# An antibody Fv against a Nostocales protein

The target is a 29.5 kD protein from Nostocales, possibly just one domain of it. All structures and binding effects here come from computation, not experiment.

Target: MGDDPKTSAPSNIATNSTIFDTTQIAEARSFFQKRWQPPSGLTQTLEYSLTVDVDGSIARILPLNKPAREFIDNTGIPAIGKPFVSGNKSGQNIRIRVVFSPDGKVKTFSESE

Starting Fv: VH: DVQLVESGGGLVQPGGSRKLSCAASGFTFSEYYEHWVRQAPEMGLEWVAYINNYDNETYYGDTVKGRFTISRDNPKNTLFLQMTSLRSEDTAMYYCARDGPINSDDGLTMAYWGQGTSVTVSS VL: NIMLTQSPSSLAVSAGERVTMSCKSTQSLFSKTLNENYLAWYQQKPGQSPKLLIYWASNRASGVPDRFTGSGSGTDFTLTINSVQPEDLAVYYCHQDHGDMTFGGGTKLEIK

The two are predicted to dock like this:
Amino acid sequence: MGDDPKTSAPSNIATNSTIFDTTQIAEARSFFQKRWQPPSGLTQTLEYSLTVDVDGSIARILPLNKPAREFIDNTGIPAIGKPFVSGNKSGQNIRIRVVFSPDGKVKTFSESE
Amino acid sequence: DVQLVESGGGLVQPGGSRKLSCAASGFTFSEYYEHWVRQAPEMGLEWVAYINNYDNETYYGDTVKGRFTISRDNPKNTLFLQMTSLRSEDTAMYYCARDGPINSDDGLTMAYWGQGTSVTVSS
Amino acid sequence: NIMLTQSPSSLAVSAGERVTMSCKSTQSLFSKTLNENYLAWYQQKPGQSPKLLIYWASNRASGVPDRFTGSGSGTDFTLTINSVQPEDLAVYYCHQDHGDMTFGGGTKLEIK
Repeated sequence: MGDDPKTSAPSNIATNSTIFDTTQIAEARSFFQKRWQPPSGLTQTLEYSLTVDVDGSIARILPLNKPAREFIDNTGIPAIGKPFVSGNKSGQNIRIRVVFSPDGKVKTFSESE
Repeated sequence: DVQLVESGGGLVQPGGSRKLSCAASGFTFSEYYEHWVRQAPEMGLEWVAYINNYDNETYYGDTVKGRFTISRDNPKNTLFLQMTSLRSEDTAMYYCARDGPINSDDGLTMAYWGQGTSVTVSS
Repeated sequence: NIMLTQSPSSLAVSAGERVTMSCKSTQSLFSKTLNENYLAWYQQKPGQSPKLLIYWASNRASGVPDRFTGSGSGTDFTLTINSVQPEDLAVYYCHQDHGDMTFGGGTKLEIK
């Protein structure tokens, strides 16, 4: 279970949380932690807002800072429409904030829609 | 219907200042990057600046860095360009444009543009 | 710092002819994650704002006629208009957003 950081993003309001949000957040963190290899010399985090379809595939990728736009290939984020996490039972897309750190750690947490 | 409407242009003296606005409607403004792009008379397009959706990451073209400041007011759905130390080569039509996100319809592109506002720097 | 070089700078053709124009980048624009290139084509008709034609090198934007075709990958990209129409009179710009944002210098298309 990933924790929200102390400096969490403004979208930390989870008015549409379901039991499956927690599962998918953990799956996303595991997915990226296996794949994240920081480029040599990276000094800033890469931050993304990911929209995930009900079937668990990537629907939308929003880079939130310049390193995120530049280094997306290092993150292992799947192409639009490709499998990512388990499907959810809520019937709604969910948003996952993903933070890739230069030290090799990945954090994920829920975002409002 | 996505709309972007620029305003604030006009005639200004060299060395002067001017603040441009871009009013956005028809979409959730805080979910998108915004750009300023300019075009001098009879010239090509020149990217000026962009700002991320949270107003905490800004980036500038080399020709304007240090003189122009991009900002946004998300509650008011408004993008700004504060221009200072204006030069004759800053004379252009200034467009705002919406960028992002990657999805099935867009690929981090400026799919929506305003009509532009004209700035003339002349003594 | 990624530079885009467009060629030719201008050309004139008759309606119905096939037109190609080139955009070359000093660095690869390919994204392995997206399996796409960070290159777009914009059309600017006289007196109008730019209009997105092609995103990710080869995807037509909504409402763009199928006579417009984008192709290429990596550093070499082409915009093709298979049967030019009078309303295609415009300047065409390529644009990349692989880090720093730049436009090519444009290709002006005139209809004889």

Numbering is sequential along each chain. H: and L: mark the binder's heavy and light chains; unprefixed residues are the target's.

The starting Fv covers a strand, a loop and the following helix. H:P101 and H:I102 lie along R60–L62, and H:Y33 hydrogen-bonds to the loop backbone. On the helix, H:D99 and L:D97 form salt bridges with R69, while L:S31 through L:T33 hydrogen-bond to D73.

## Step 1

Compared with the starting design, the binder carrying H:D99→E shows a large gain in predicted affinity. This CDR-H3 residue keeps its salt bridge with R69, and glutamate's extra reach probably suits the pairing better. L:Y38 now packs against R69, while H:Y33 releases R69 and the P63 backbone. The substitution is kept.

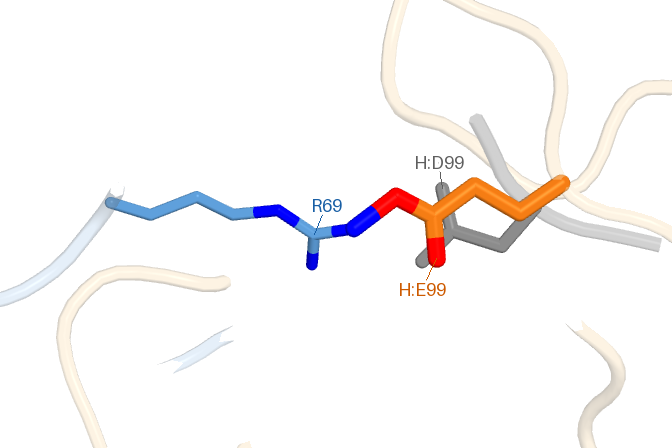
H:D99→E beside R69, with the old side chain gray, the new one orange and target residues blue. These views use one predicted model apiece and draw its polar contacts as dashes; the discussion ignores those that don't recur across predictions.

## Step 2

Introducing L:L34→K and L:D97→N is predicted to lower binding sharply. No reliable pose emerges, so only the old contacts can guide us. Lysine brings charge where leucine lay against hydrophobic I61 and I72, and asparagine cannot maintain the salt bridges to K66 and R69. Either could matter.

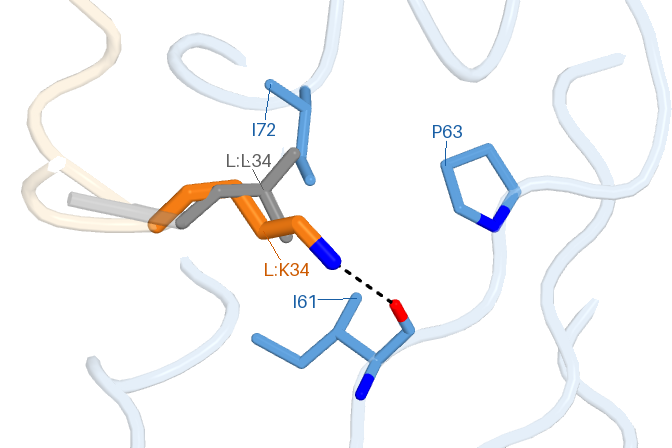
L:L34→K with I61, P63 and I72.

## Step 3

H:Y33→V, H:Y50→Q, H:N103→S and L:G99→L likely make a much looser binder than the best design so far. Its placement is uncertain. H:Y33 hydrogen-bonded to the L64 backbone, which a valine side chain cannot do, and leucine might crowd the L:G99 backbone bond to K66. H:Y50 and H:N103 only grazed the target.

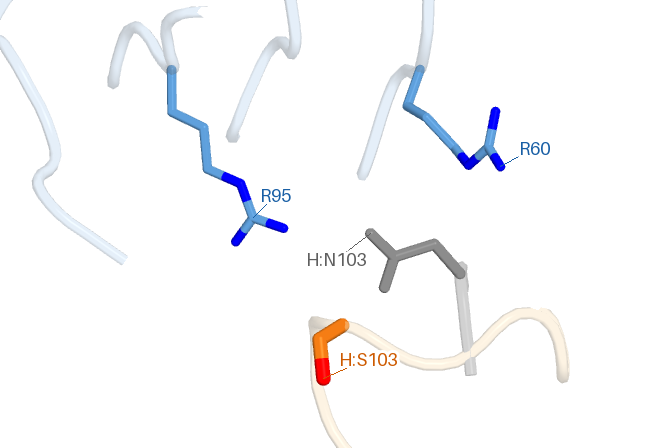
H:N103→S, overlaid on the earlier pose, with R60 and R95.

## Step 4

With H:E99→D, H:S104→I, L:Y38→F and L:H98→R, predicted affinity is roughly maintained. The shortened acid loses R69, and phenylalanine still packs on R69 but no longer bonds to its backbone. Arginine, where histidine only brushed E70, reaches the E70 backbone and pairs with D73. Neither residue at H:104 makes steady contact. Gains and losses may cancel, and nothing is kept.

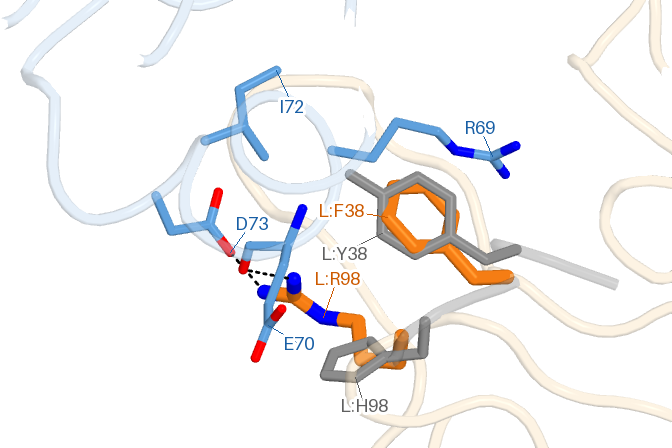
L:H98→R and L:Y38→F with R69, E70, I72 and D73.

## Step 5

The binder with H:Y33→F, H:Y59→S and L:Y38→L should bind far less avidly than the best design so far. It cannot be placed confidently. The tyrosines all combined packing with hydrogen bonding: H:Y33 at L64, H:Y59 across Q44, K66 and P67, and L:Y38 at R69. Each replacement gives up the hydroxyl or the ring, or both, which plausibly adds up.

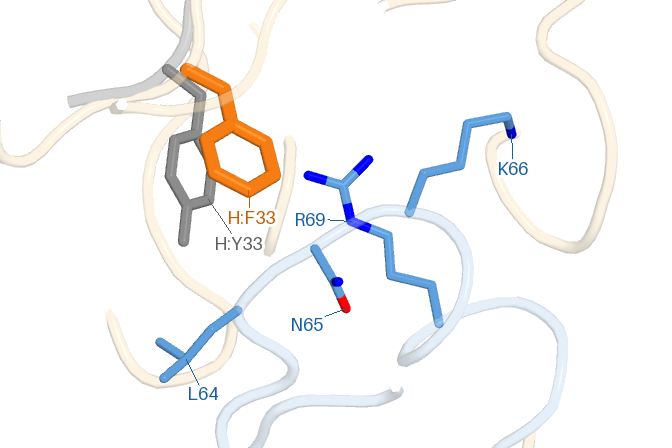
H:Y33→F, overlaid on the earlier pose, with L64, N65, K66 and R69.

## Step 6

Against the best design so far, the binder carrying H:Y33→H and L:T33→D shows a large predicted loss of affinity. Again there is no dependable pose. L:T33 packed against I72 and I77 and hydrogen-bonded to D73, so aspartate would put acid against acid. Histidine may also fall short of the L64 backbone.

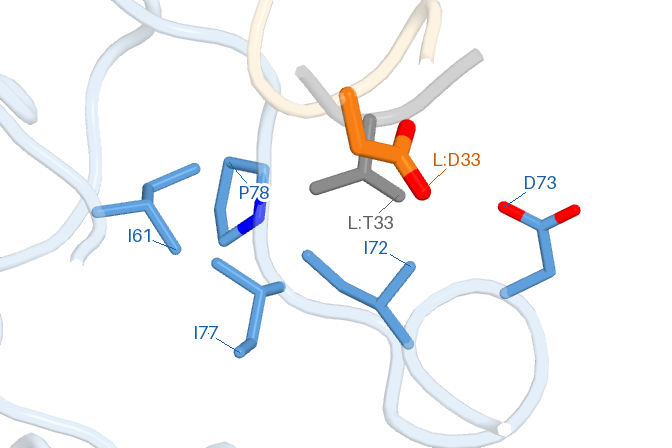
L:T33→D with I72, D73 and I77.

## Step 7

Introducing H:N103→E and L:H98→R is expected to raise binding. Both positions previously only skimmed the surface. Glutamate now pairs with R95, packs on L62 and bonds to R60 through its backbone. Arginine again engages E70 and D73, although L:K32 loses its bond to D73. Matching charges probably explain the gain, and both substitutions go forward.

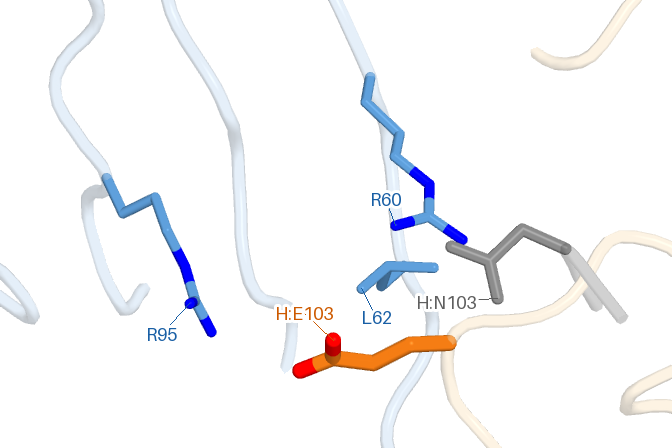
H:N103→E with R60, L62 and R95.

## Step 8

H:I102→Y, L:S31→T, L:Y38→N and L:D97→Y likely make a far looser binder. The pose shifts. H:Y102 gains packing on R60 and L62, but L:T31 trades a D73 hydrogen bond for contact with I72, L:N38 lets go of R69, and L:Y97 forfeits the salt bridges to K66 and R69. L:R98 also loses D73. The eroded hold on the helix seems to outweigh the new packing.

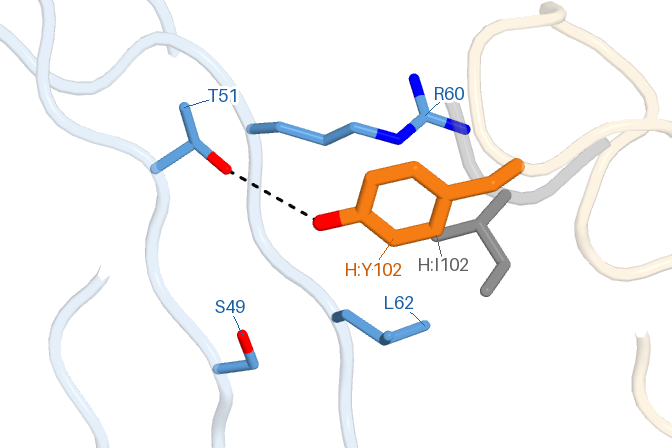
H:I102→Y with R60 and L62.

## Step 9

For H:Y59→E, H:G107→D and L:R98→Y, predicted affinity worsens. Glutamate abandons the tyrosine's contacts with Q44, K66 and P67, and L:Y98 cannot replace arginine's salt bridge with D73. H:D107 finds no steady partner, although glycine lay near R69. The Fv shifts and H:Y33 moves from the L64 backbone to K66, apparently without making up the difference.

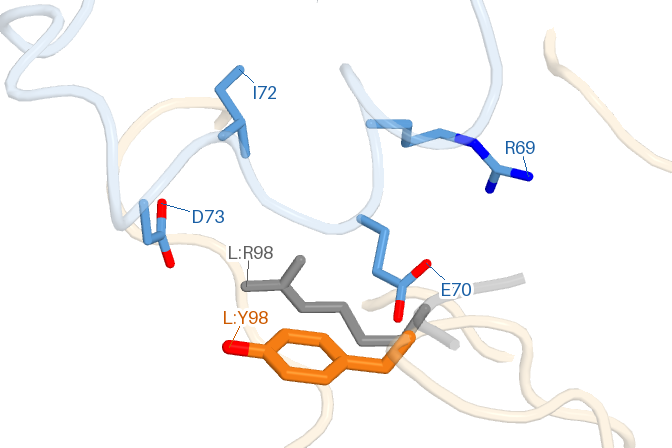
L:R98→Y with R69, E70 and D73.

## Step 10

The binder with H:Y54→V, L:Y38→F, L:D97→S and L:M101→D should bind more avidly than the best design so far. Valine packs on L64, where tyrosine had no steady contact, and phenylalanine keeps a ring against R69 without the hydrogen bond. Serine surrenders the salt bridges to K66 and R69, but L:D101 now pairs with K66, which methionine merely packed against. An acid at L:97 thus looks dispensable, at least with another nearby. The whole set is kept.

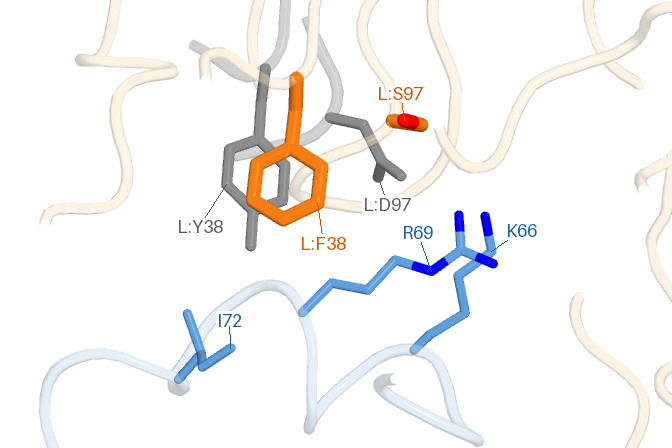
L:Y38→F and L:D97→S with K66, R69 and I72.

## Step 11

Relative to the best design so far, the binder carrying H:L108→G, L:N59→T and L:G99→K gains predicted affinity. Where L:G99 only grazed K66, lysine forms a salt bridge with E70, the likeliest benefit. H:G108 gives up packing on P63 and R69, and L:59 stays out of contact. Elsewhere, H:V54 leaves L64 and H:E103 recovers a backbone bond to R60 lost in step 10. These substitutions go forward.

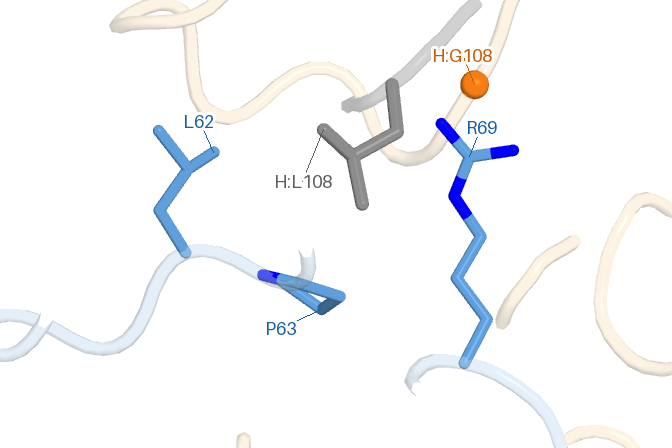
H:L108→G with L62, P63 and R69.

## Step 12

Introducing H:G108→S and L:T33→L is predicted to weaken binding greatly. The contacts explain this poorly: serine adds a hydrogen bond to R69, and leucine extends threonine's packing to I61 and A79. One suspect is the lost side-chain hydrogen bond from L:T33 to D73, which could leave that carboxylate less well satisfied.

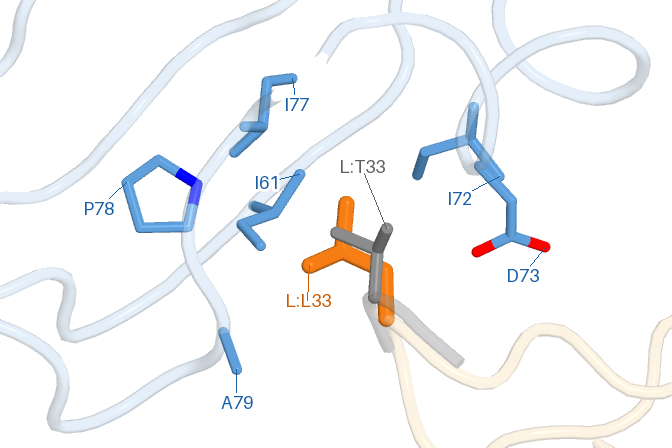
L:T33→L with I61, I72, D73, I77 and A79.

## Step 13

H:Y59→F, H:G107→F, L:L34→S and L:D101→T likely make the binder much looser. H:F107 gains packing along P63–N65, but H:F59 loses the Q44 hydrogen bond and its contact with K66 and P67. Serine withdraws from the I61/I72 patch, and the L:D101–K66 and L:K99–E70 salt bridges both disappear. The damage is probably shared.

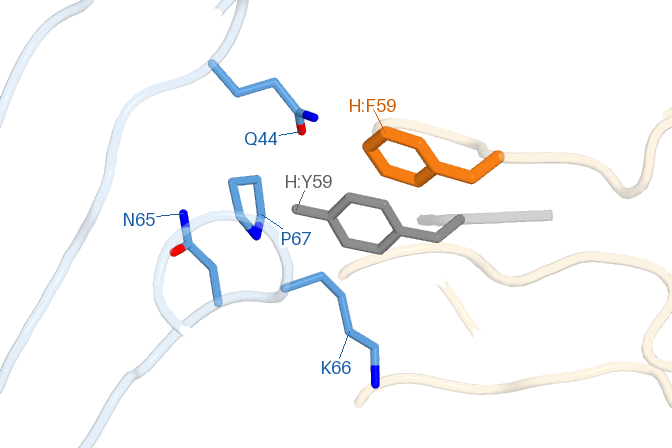
H:Y59→F with Q44, K66 and P67.

## Step 14

With L:T33→L and L:S97→K, predicted affinity falls steeply. Leucine again broadens packing at the cost of the side-chain bond to D73. Lysine, replacing a serine that hardly met R69, presses a positive charge against it, and the pose shifts. Repulsion is plausible, though leucine's presence in step 12 makes it suspect too.

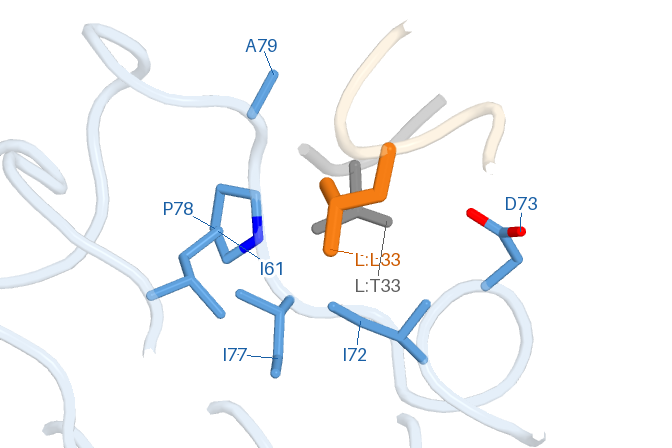
L:T33→L with I61, I72, D73, I77 and A79.

## The best design

The step 11 design is best overall, with a confidently modelled interface and far better predicted binding than the start. It carries H:Y54→V, H:D99→E, H:N103→E, H:L108→G, L:Y38→F, L:N59→T, L:D97→S, L:H98→R, L:G99→K and L:M101→D.

Sequences: VH: DVQLVESGGGLVQPGGSRKLSCAASGFTFSEYYEHWVRQAPEMGLEWVAYINNVDNETYYGDTVKGRFTISRDNPKNTLFLQMTSLRSEDTAMYYCAREGPIESDDGGTMAYWGQGTSVTVSS VL: NIMLTQSPSSLAVSAGERVTMSCKSTQSLFSKTLNENFLAWYQQKPGQSPKLLIYWASTRASGVPDRFTGSGSGTDFTLTINSVQPEDLAVYYCHQSRKDDTFGGGTKLEIK

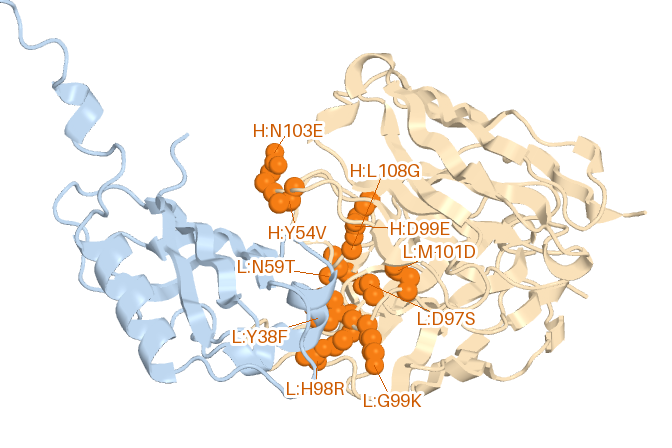
The final complex, with the target pale blue, the binder pale orange and substituted side chains as orange spheres.

## What this target wants

The predictions favor matching the charges along the K66–D73 helix: glutamate at H:99 for R69, aspartate at L:101 for K66, lysine at L:99 for E70 and arginine at L:98 for D73. Glutamate at H:103 suits the basic patch around R60 and R95. Only H:D99→E was tested alone, so the other preferences are inferred from combinations.

Around these charges, the models favor tyrosine at H:33 for the L64 backbone and at H:59 for Q44, K66 and P67. They also favor an aromatic ring at L:38 against R69, leucine at L:34 against I61 and I72, and small hydroxyl-bearing residues at L:31 and L:33 for D73.

They argue against an acid at L:33, a base at L:97, polar residues at L:34, and giving up established hydrogen bonds or salt bridges just to add hydrophobic packing.